# A nanobody interface on ribosomal protein uL23

## The target surface

The nanobody covered a patch of large ribosomal subunit protein uL23 from Phycisphaeraceae formed by two helical segments, a short strand and the C-terminal loop.

Target sequence: MLDATQIIKRPIITEKTTWEAGSRNRYAFEIHKDATKPQVAASIAKLYGVRVESVATMNRKGEAKRNRYGTTTTPTVKRAIVQLHAEDSIDLY

Starting nanobody: QVQLVETGGGLVQPGGSLRLSCTASGFISRSNPMTWYRQAPGKQRELVAVINKNGDYTNYTDSVRGRFTISRDNTKNMVYLQMNSLKPEDTAVYYCNVFGYESWGQGTQVTVSS

Folding the sequences together gives this model.
Amino acid sequence: MLDATQIIKRPIITEKTTWEAGSRNRYAFEIHKDATKPQVAASIAKLYGVRVESVATMNRKGEAKRNRYGTTTTPTVKRAIVQLHAEDSIDLY
Amino acid sequence: QVQLVETGGGLVQPGGSLRLSCTASGFISRSNPMTWYRQAPGKQRELVAVINKNGDYTNYTDSVRGRFTISRDNTKNMVYLQMNSLKPEDTAVYYCNVFGYESWGQGTQVTVSS
């Protein structure tokens, strides 16, 4: 089983994700490509000490890059959107 | 931004011990997991240890498990790394940080050599 620090790589901090954290108690994280929703929930609970209501995961498609040997694609990055219980929060900002 | 000041490094013989300290300014450090990383010359920075905000979850990279202990004192904004049974391969600059953050302090050099 992957450890929590291998499941959760880093928070994704942008103007949009900051707004969603403050407005909807939803937090975005980059996660391991093989991470499952239950693994993400457990890992966030361990790392941040919070109760997780739900997790949505998505893959961010890699971009094609052209070079003199042909086209390459950057790695796919997996994301999770984590919804916390109303009584809990994560202070990332 | 988070300001991070690492201290406690030095030169020590194999088998020796050191205790690193990290002063991490601001509310963010108290409310988030804290980490120790290390970087040897020419190598990538690697995670060494993690502790969550309450101290009830810790974990370590395999190469230091059983020898290093991470701890924190939130009333003093301090994070510690107790390093025992030091080996030459532990030689590196050690950094503390908030988990997942990319801003780094200057670090503290640990050198394990006879």
């Amino acid at each position: 089983m992957l450890d929590a620090t291998q499941i959760i790589k880093r928070p994704i901090i942008t103007e949009k994700t900051t707004w969603e954290a403050g407005s909807r108690n939803r937090y975005a994280f980059e996660i391991h490509k093989d991470a499952t929703k239950p693994q993400v929930a457990a890992s966030i609970a361990k790392l941040y000490g919070v109760r997780v209501e739900s997790v949505a995961t998505m893959n961010r498609k890699g971009e094609a890059k052209r070079n003199r040997y042909g086209t390459t694609t950057t790695p796919t990055v997996k994301r999770a959107i984590v919804q916390l219980h109303a009584e809990d929060s994560i202070d990332l900002y | 931004q988070v300001q991070l000041v690492e201290t406690g490094g030095g030169l020590v013989q194999p088998g020796g011990s050191l205790r690193l300290s990290c002063t991490a300014s601001g509310f963010i450090s108290r409310s988030n997991p804290m980490t120790w990383y290390r970087q040897a010359p020419g190598k990538q920075r690697e995670l060494v240890a993690v502790i969550n905000k309450n101290g009830d979850y810790t974990n370590y990279t395999d190469s230091v498990r059983g020898r290093f202990t991470i701890s924190r004192d939130n009333t003093k904004n301090m994070v510690y790394l107790q390093m025992n049974s030091l080996k030459p391969e532990d030689t590196a600059v050690y950094y503390c940080n908030v988990f997942g953050y990319e801003s780094w302090g200057q670090g503290t050099q640990v050198t394990v050599s006879s």

Numbering runs sequentially along each chain, without an antibody scheme. Initially, CDR1 lay against target L47, Y48, D91 and Y93, CDR2 against D3 to T5, K46 and L47, and CDR3 against T5, I8, L47 and L92.

All structures and effects on binding reported here were computed, and none was measured. Each step changed the binder and was compared with the incumbent, the best design up to that point.

## The helices and the C-terminal loop

Step 1 combined N to W at position 52 with Y to W at position 101, and scored far below the starting design. Binder N52 had hydrogen-bonded to the backbone of target K46, and Y101 to that of L92. The variant could not be placed reliably, and either bulky ring might have been responsible.

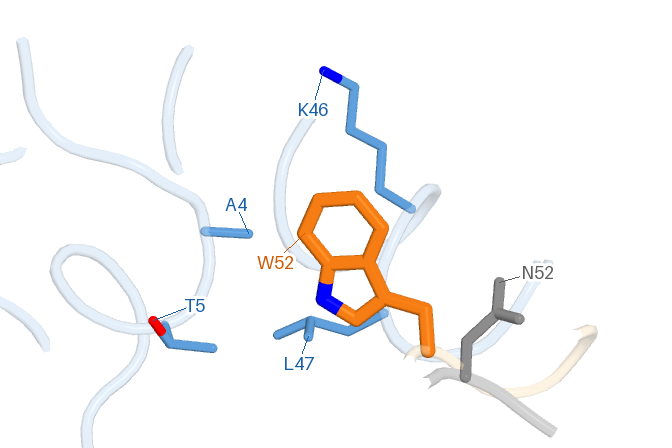
N to W at position 52 near target A4, T5, K46 and L47, with the old side chain gray, the new one orange and target residues blue. These views use one predicted model apiece and draw its polar contacts as dashes; a bond that most other predictions lack is treated as absent in the text.

In step 2, S to R at position 31 was predicted to be neutral and was not kept. Serine had only grazed target D91, whereas arginine packed against it and formed a salt bridge. The cost of desolvating the charges may have offset their attraction.

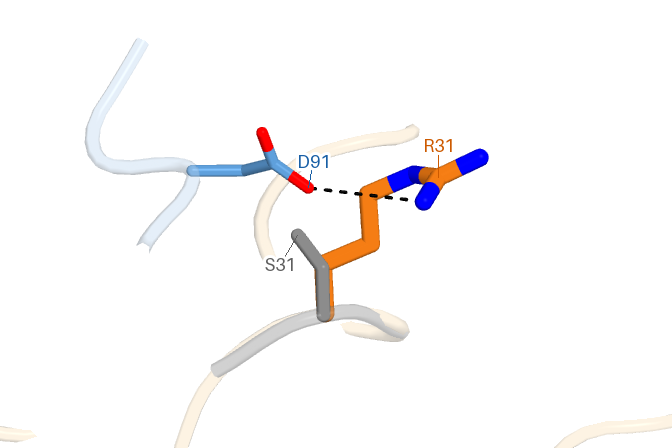
S to R at position 31 beside target D91.

Step 3, F to Y at position 99 in CDR3, scored level with the incumbent. Tyrosine preserved the packing on target T5, I8 and L47 and added hydrogen bonds to the backbone of T5 and I8. These brought no evident gain, and phenylalanine stayed.

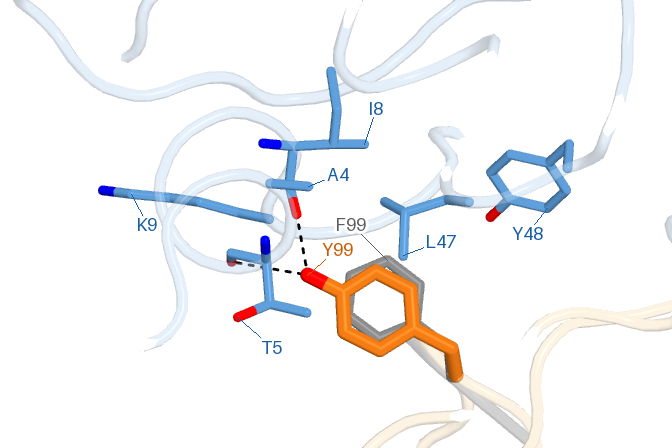
F to Y at position 99 among target T5, I8 and L47.

Step 4 paired S to N at position 31 with G to K at position 55. It was predicted to be beneficial and became the incumbent. The new N31 hydrogen-bonded to the backbone of target S89 and D91, while position 55 made no persistent contact before or after. An amide suits exposed backbone, but the pairing left the credit unassigned.

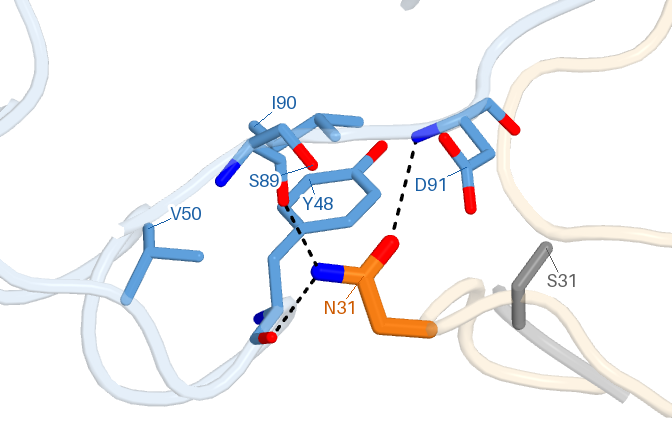
S to N at position 31 near target Y48, S89 and D91.

## CDR3 and CDR1 contacts

F to W at position 99, in step 5, was predicted to be harmful. Tryptophan still packed on target T5 but lost I8 and L47, suggesting that the larger ring fitted this hydrophobic site poorly.

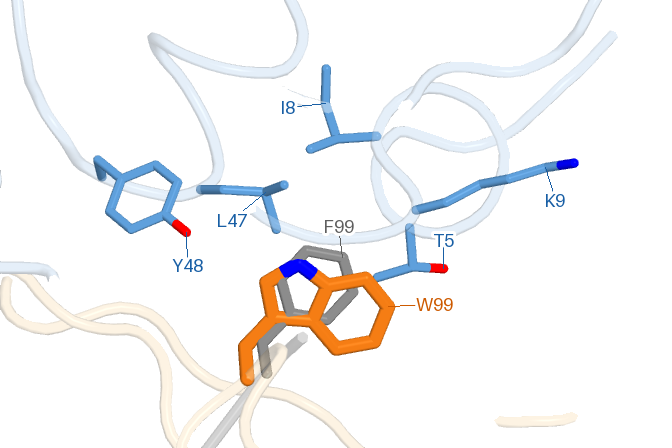
F to W at position 99 near target T5, I8 and L47.

Step 6, N to D at position 32, scored below the incumbent. The hydrogen bond to the backbone of target D91 disappeared, and aspartate only brushed Y48 and D91. Binder R30 gained a hydrogen bond to S89 and a salt bridge to D91, and N31 packed on Y48, without making up the loss. A carboxylate beside acidic D91 was plausibly unfavorable.

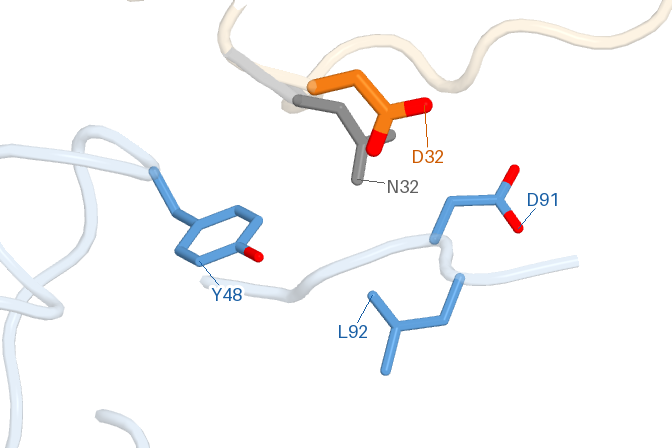
N to D at position 32 near target Y48, D91 and L92.

In step 7, F to L at position 99 was predicted to be deleterious. Leucine reached target L47 but no longer T5 or I8, although binder Y57 gained packing on A4. Together with the tyrosine and tryptophan results, this implied a site sized for a single aromatic ring.

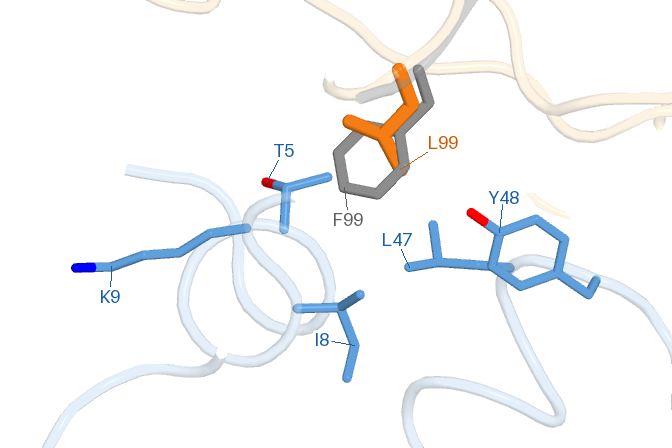
F to L at position 99 near target T5, I8 and L47.

E to D at position 102, in step 8, was predicted to be harmless but was not adopted. The shorter side chain lost the salt bridge to target R10, which therefore seemed to contribute little.

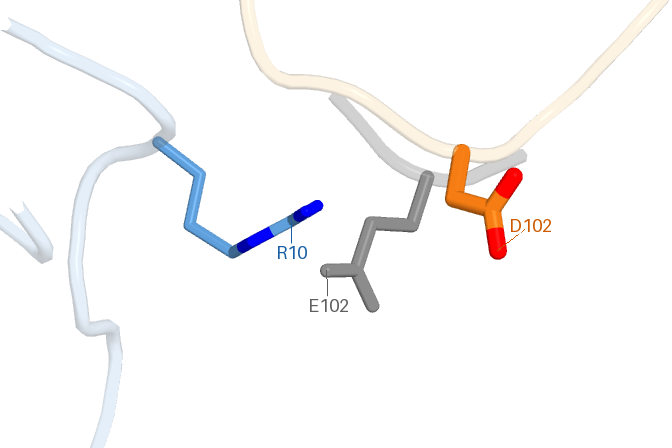
E to D at position 102 beside target R10.

## Around target Y48

Step 9 joined P to Y at position 33 with G to M at position 100, and scored far below the incumbent. Binder P33 had packed on target L47 and Y48, and G100 had skimmed K9, R10 and P11. No dependable binding geometry emerged. Both changes added bulk close to the target, so either could have caused crowding.

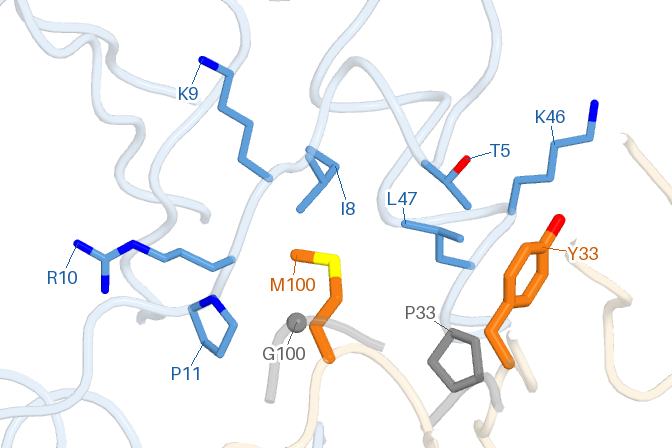
P to Y at position 33 and G to M at position 100 near target K9, R10, P11 and L47.

Step 10 made P to F at position 33 alone and was predicted to be strongly deleterious. Again the complex could not be modelled with confidence. Proline's compact fit against target L47 and Y48, or its restraint on the loop, appeared important.

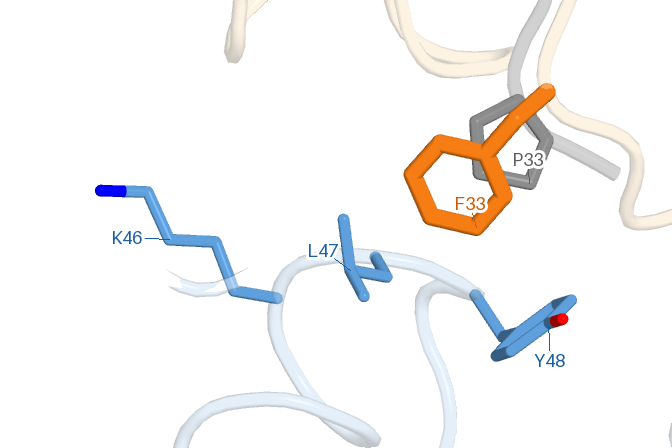
P to F at position 33 near target K46, L47 and Y48.

In step 11, N to M at position 31 scored about the same as the incumbent, which was retained. Methionine gave up the hydrogen bonds to the backbone of target S89 and D91 and made only glancing contact with D91. Those bonds thus looked dispensable, and the contacts did not explain the gain in step 4.

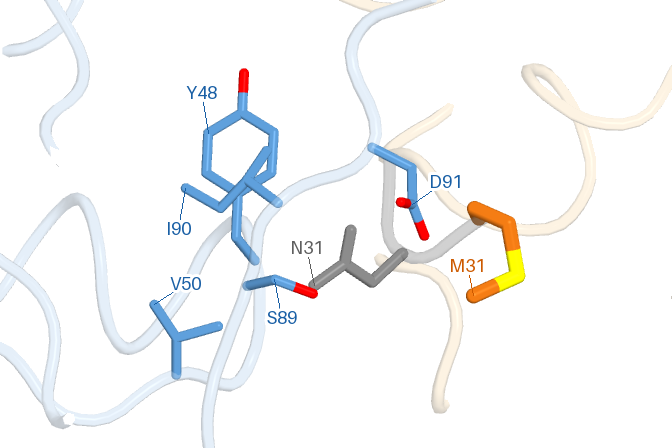
N to M at position 31 near target Y48, S89 and D91.

N to L at position 32, in step 12, was predicted to be helpful and was carried forward. Leucine exchanged the hydrogen bond to the backbone of target D91 for packing on Y48 and D91. Given the aspartate result, this position seemed to favor a nonpolar side chain against the tyrosine ring.

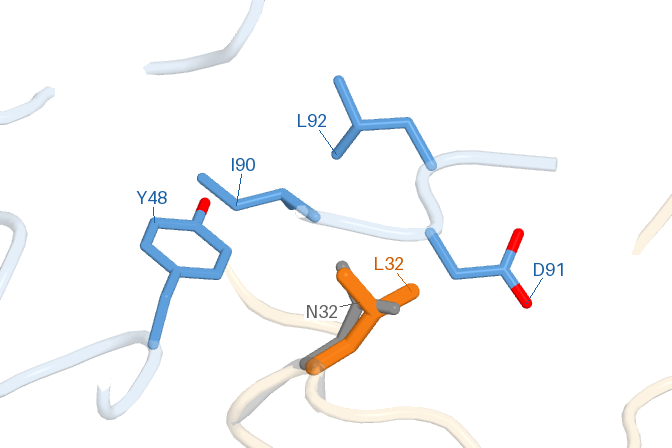
N to L at position 32 near target Y48, I90 and D91.

## The flanks of the site

Step 13 combined P to A at position 33 with Y to R at position 57, and was predicted to be very harmful. Besides the proline's packing, it removed a CDR2 tyrosine that hydrogen-bonded to target D3 and lay against K46 and L47. The variant's placement was uncertain, and the two effects could not be separated.

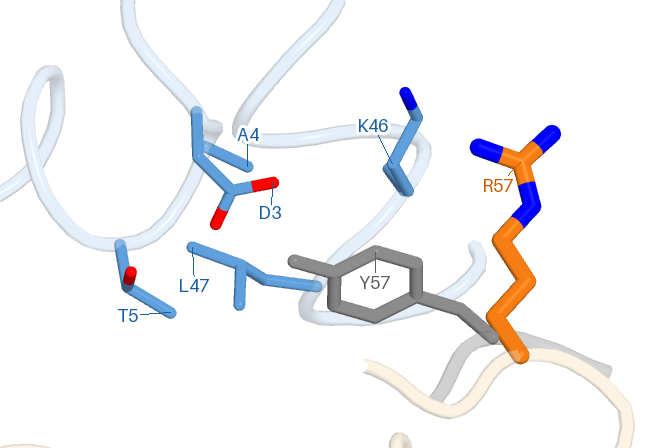
Y to R at position 57, laid onto the earlier design's pose, near target D3, K46 and L47.

R to P at position 30 and G to S at position 100, together in step 14, scored far below the incumbent. Binder R30 had packed on target D91 and hydrogen-bonded to the backbone of Y93, whereas proline made no lasting contact. Binder S100 grazed P11 and Y48, S29 gained packing on D91, and Y101 lost its hydrogen bond to L92. Either change could have distorted its loop.

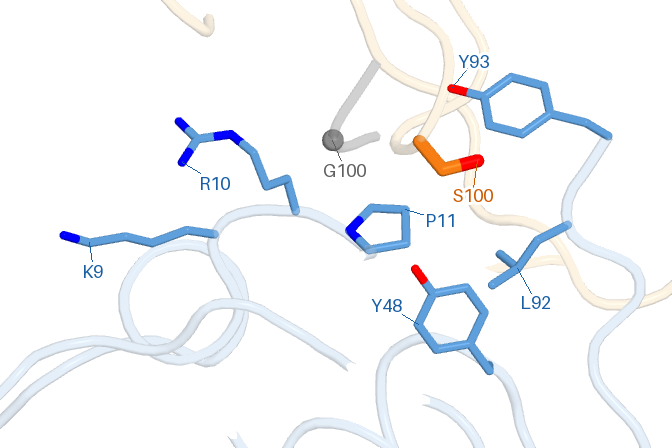
G to S at position 100 near target R10, P11, Y48 and L92.

In step 15, Y to F at position 101 was predicted to be beneficial and was kept. Tyrosine had packed on target P11 and hydrogen-bonded to the backbone of L92. Phenylalanine packed on L92 instead, and binder N59 gained packing on D3. Removing the hydroxyl may have let the ring settle against the leucine.

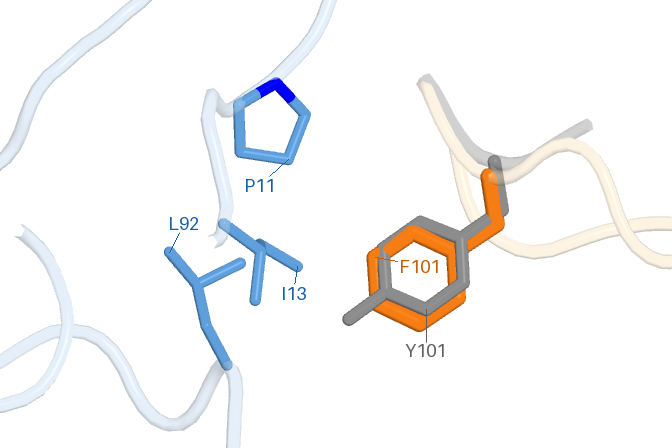
Y to F at position 101 near target P11, I13 and L92.

Step 16 paired Y to S at position 57 with F to H at position 101, and scored far below the incumbent. It shortened the side chain spanning target D3, K46 and L47 and replaced the ring on L92 with a more polar one. No reliable complex was obtained, and neither change could be singled out.

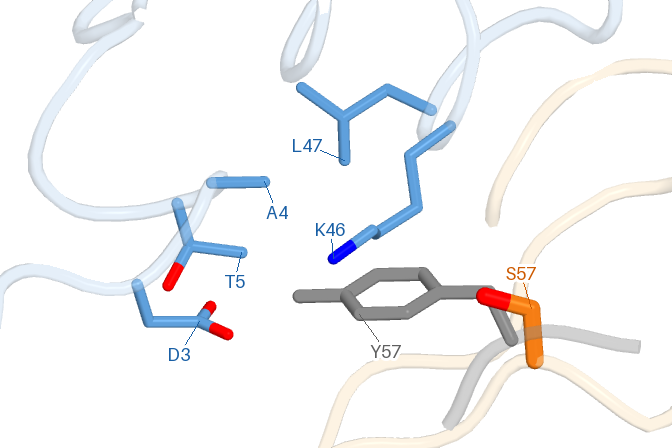
Y to S at position 57, laid onto the earlier design's pose, near target D3, K46 and L47.

## The assembled interface

The best design came from step 15 and carried N31, L32, K55 and F101. It scored far above the start, with a confidently predicted interface.

Final nanobody: QVQLVETGGGLVQPGGSLRLSCTASGFISRNLPMTWYRQAPGKQRELVAVINKNKDYTNYTDSVRGRFTISRDNTKNMVYLQMNSLKPEDTAVYYCNVFGFESWGQGTQVTVSS

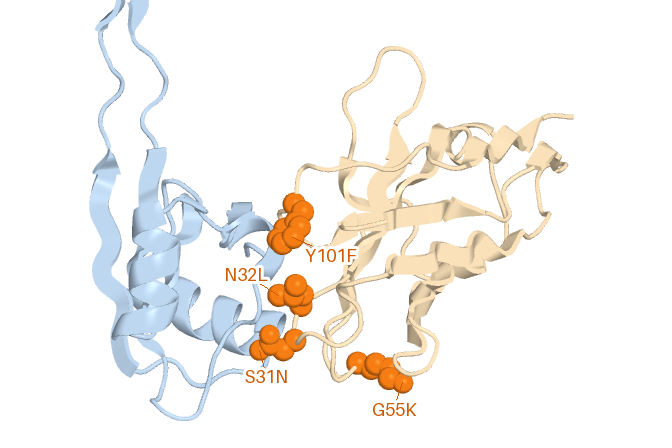
The final complex, with the target pale blue, the binder pale orange and side chains that differ from the start as orange spheres.

The predictions favored closely fitted nonpolar packing. They supported a single aromatic ring, F or Y, at binder position 99 against target T5, I8 and L47, proline at 33 against L47 and Y48, leucine at 32 against Y48 and D91, and phenylalanine at 101 against L92.

Binder R30, N52, Y57 and G100 appeared worth retaining, although they were only changed in pairs. Binder N59 also hydrogen-bonded to target D3, and binder L47 and V50 packed on T5, but these were untested. Positions 31 and 102 tolerated the alternatives tried, and their salt bridges offered little predicted benefit.

The predictions argued against aspartate at 32, tryptophan or leucine at 99, and replacing P33, most clearly with an aromatic ring.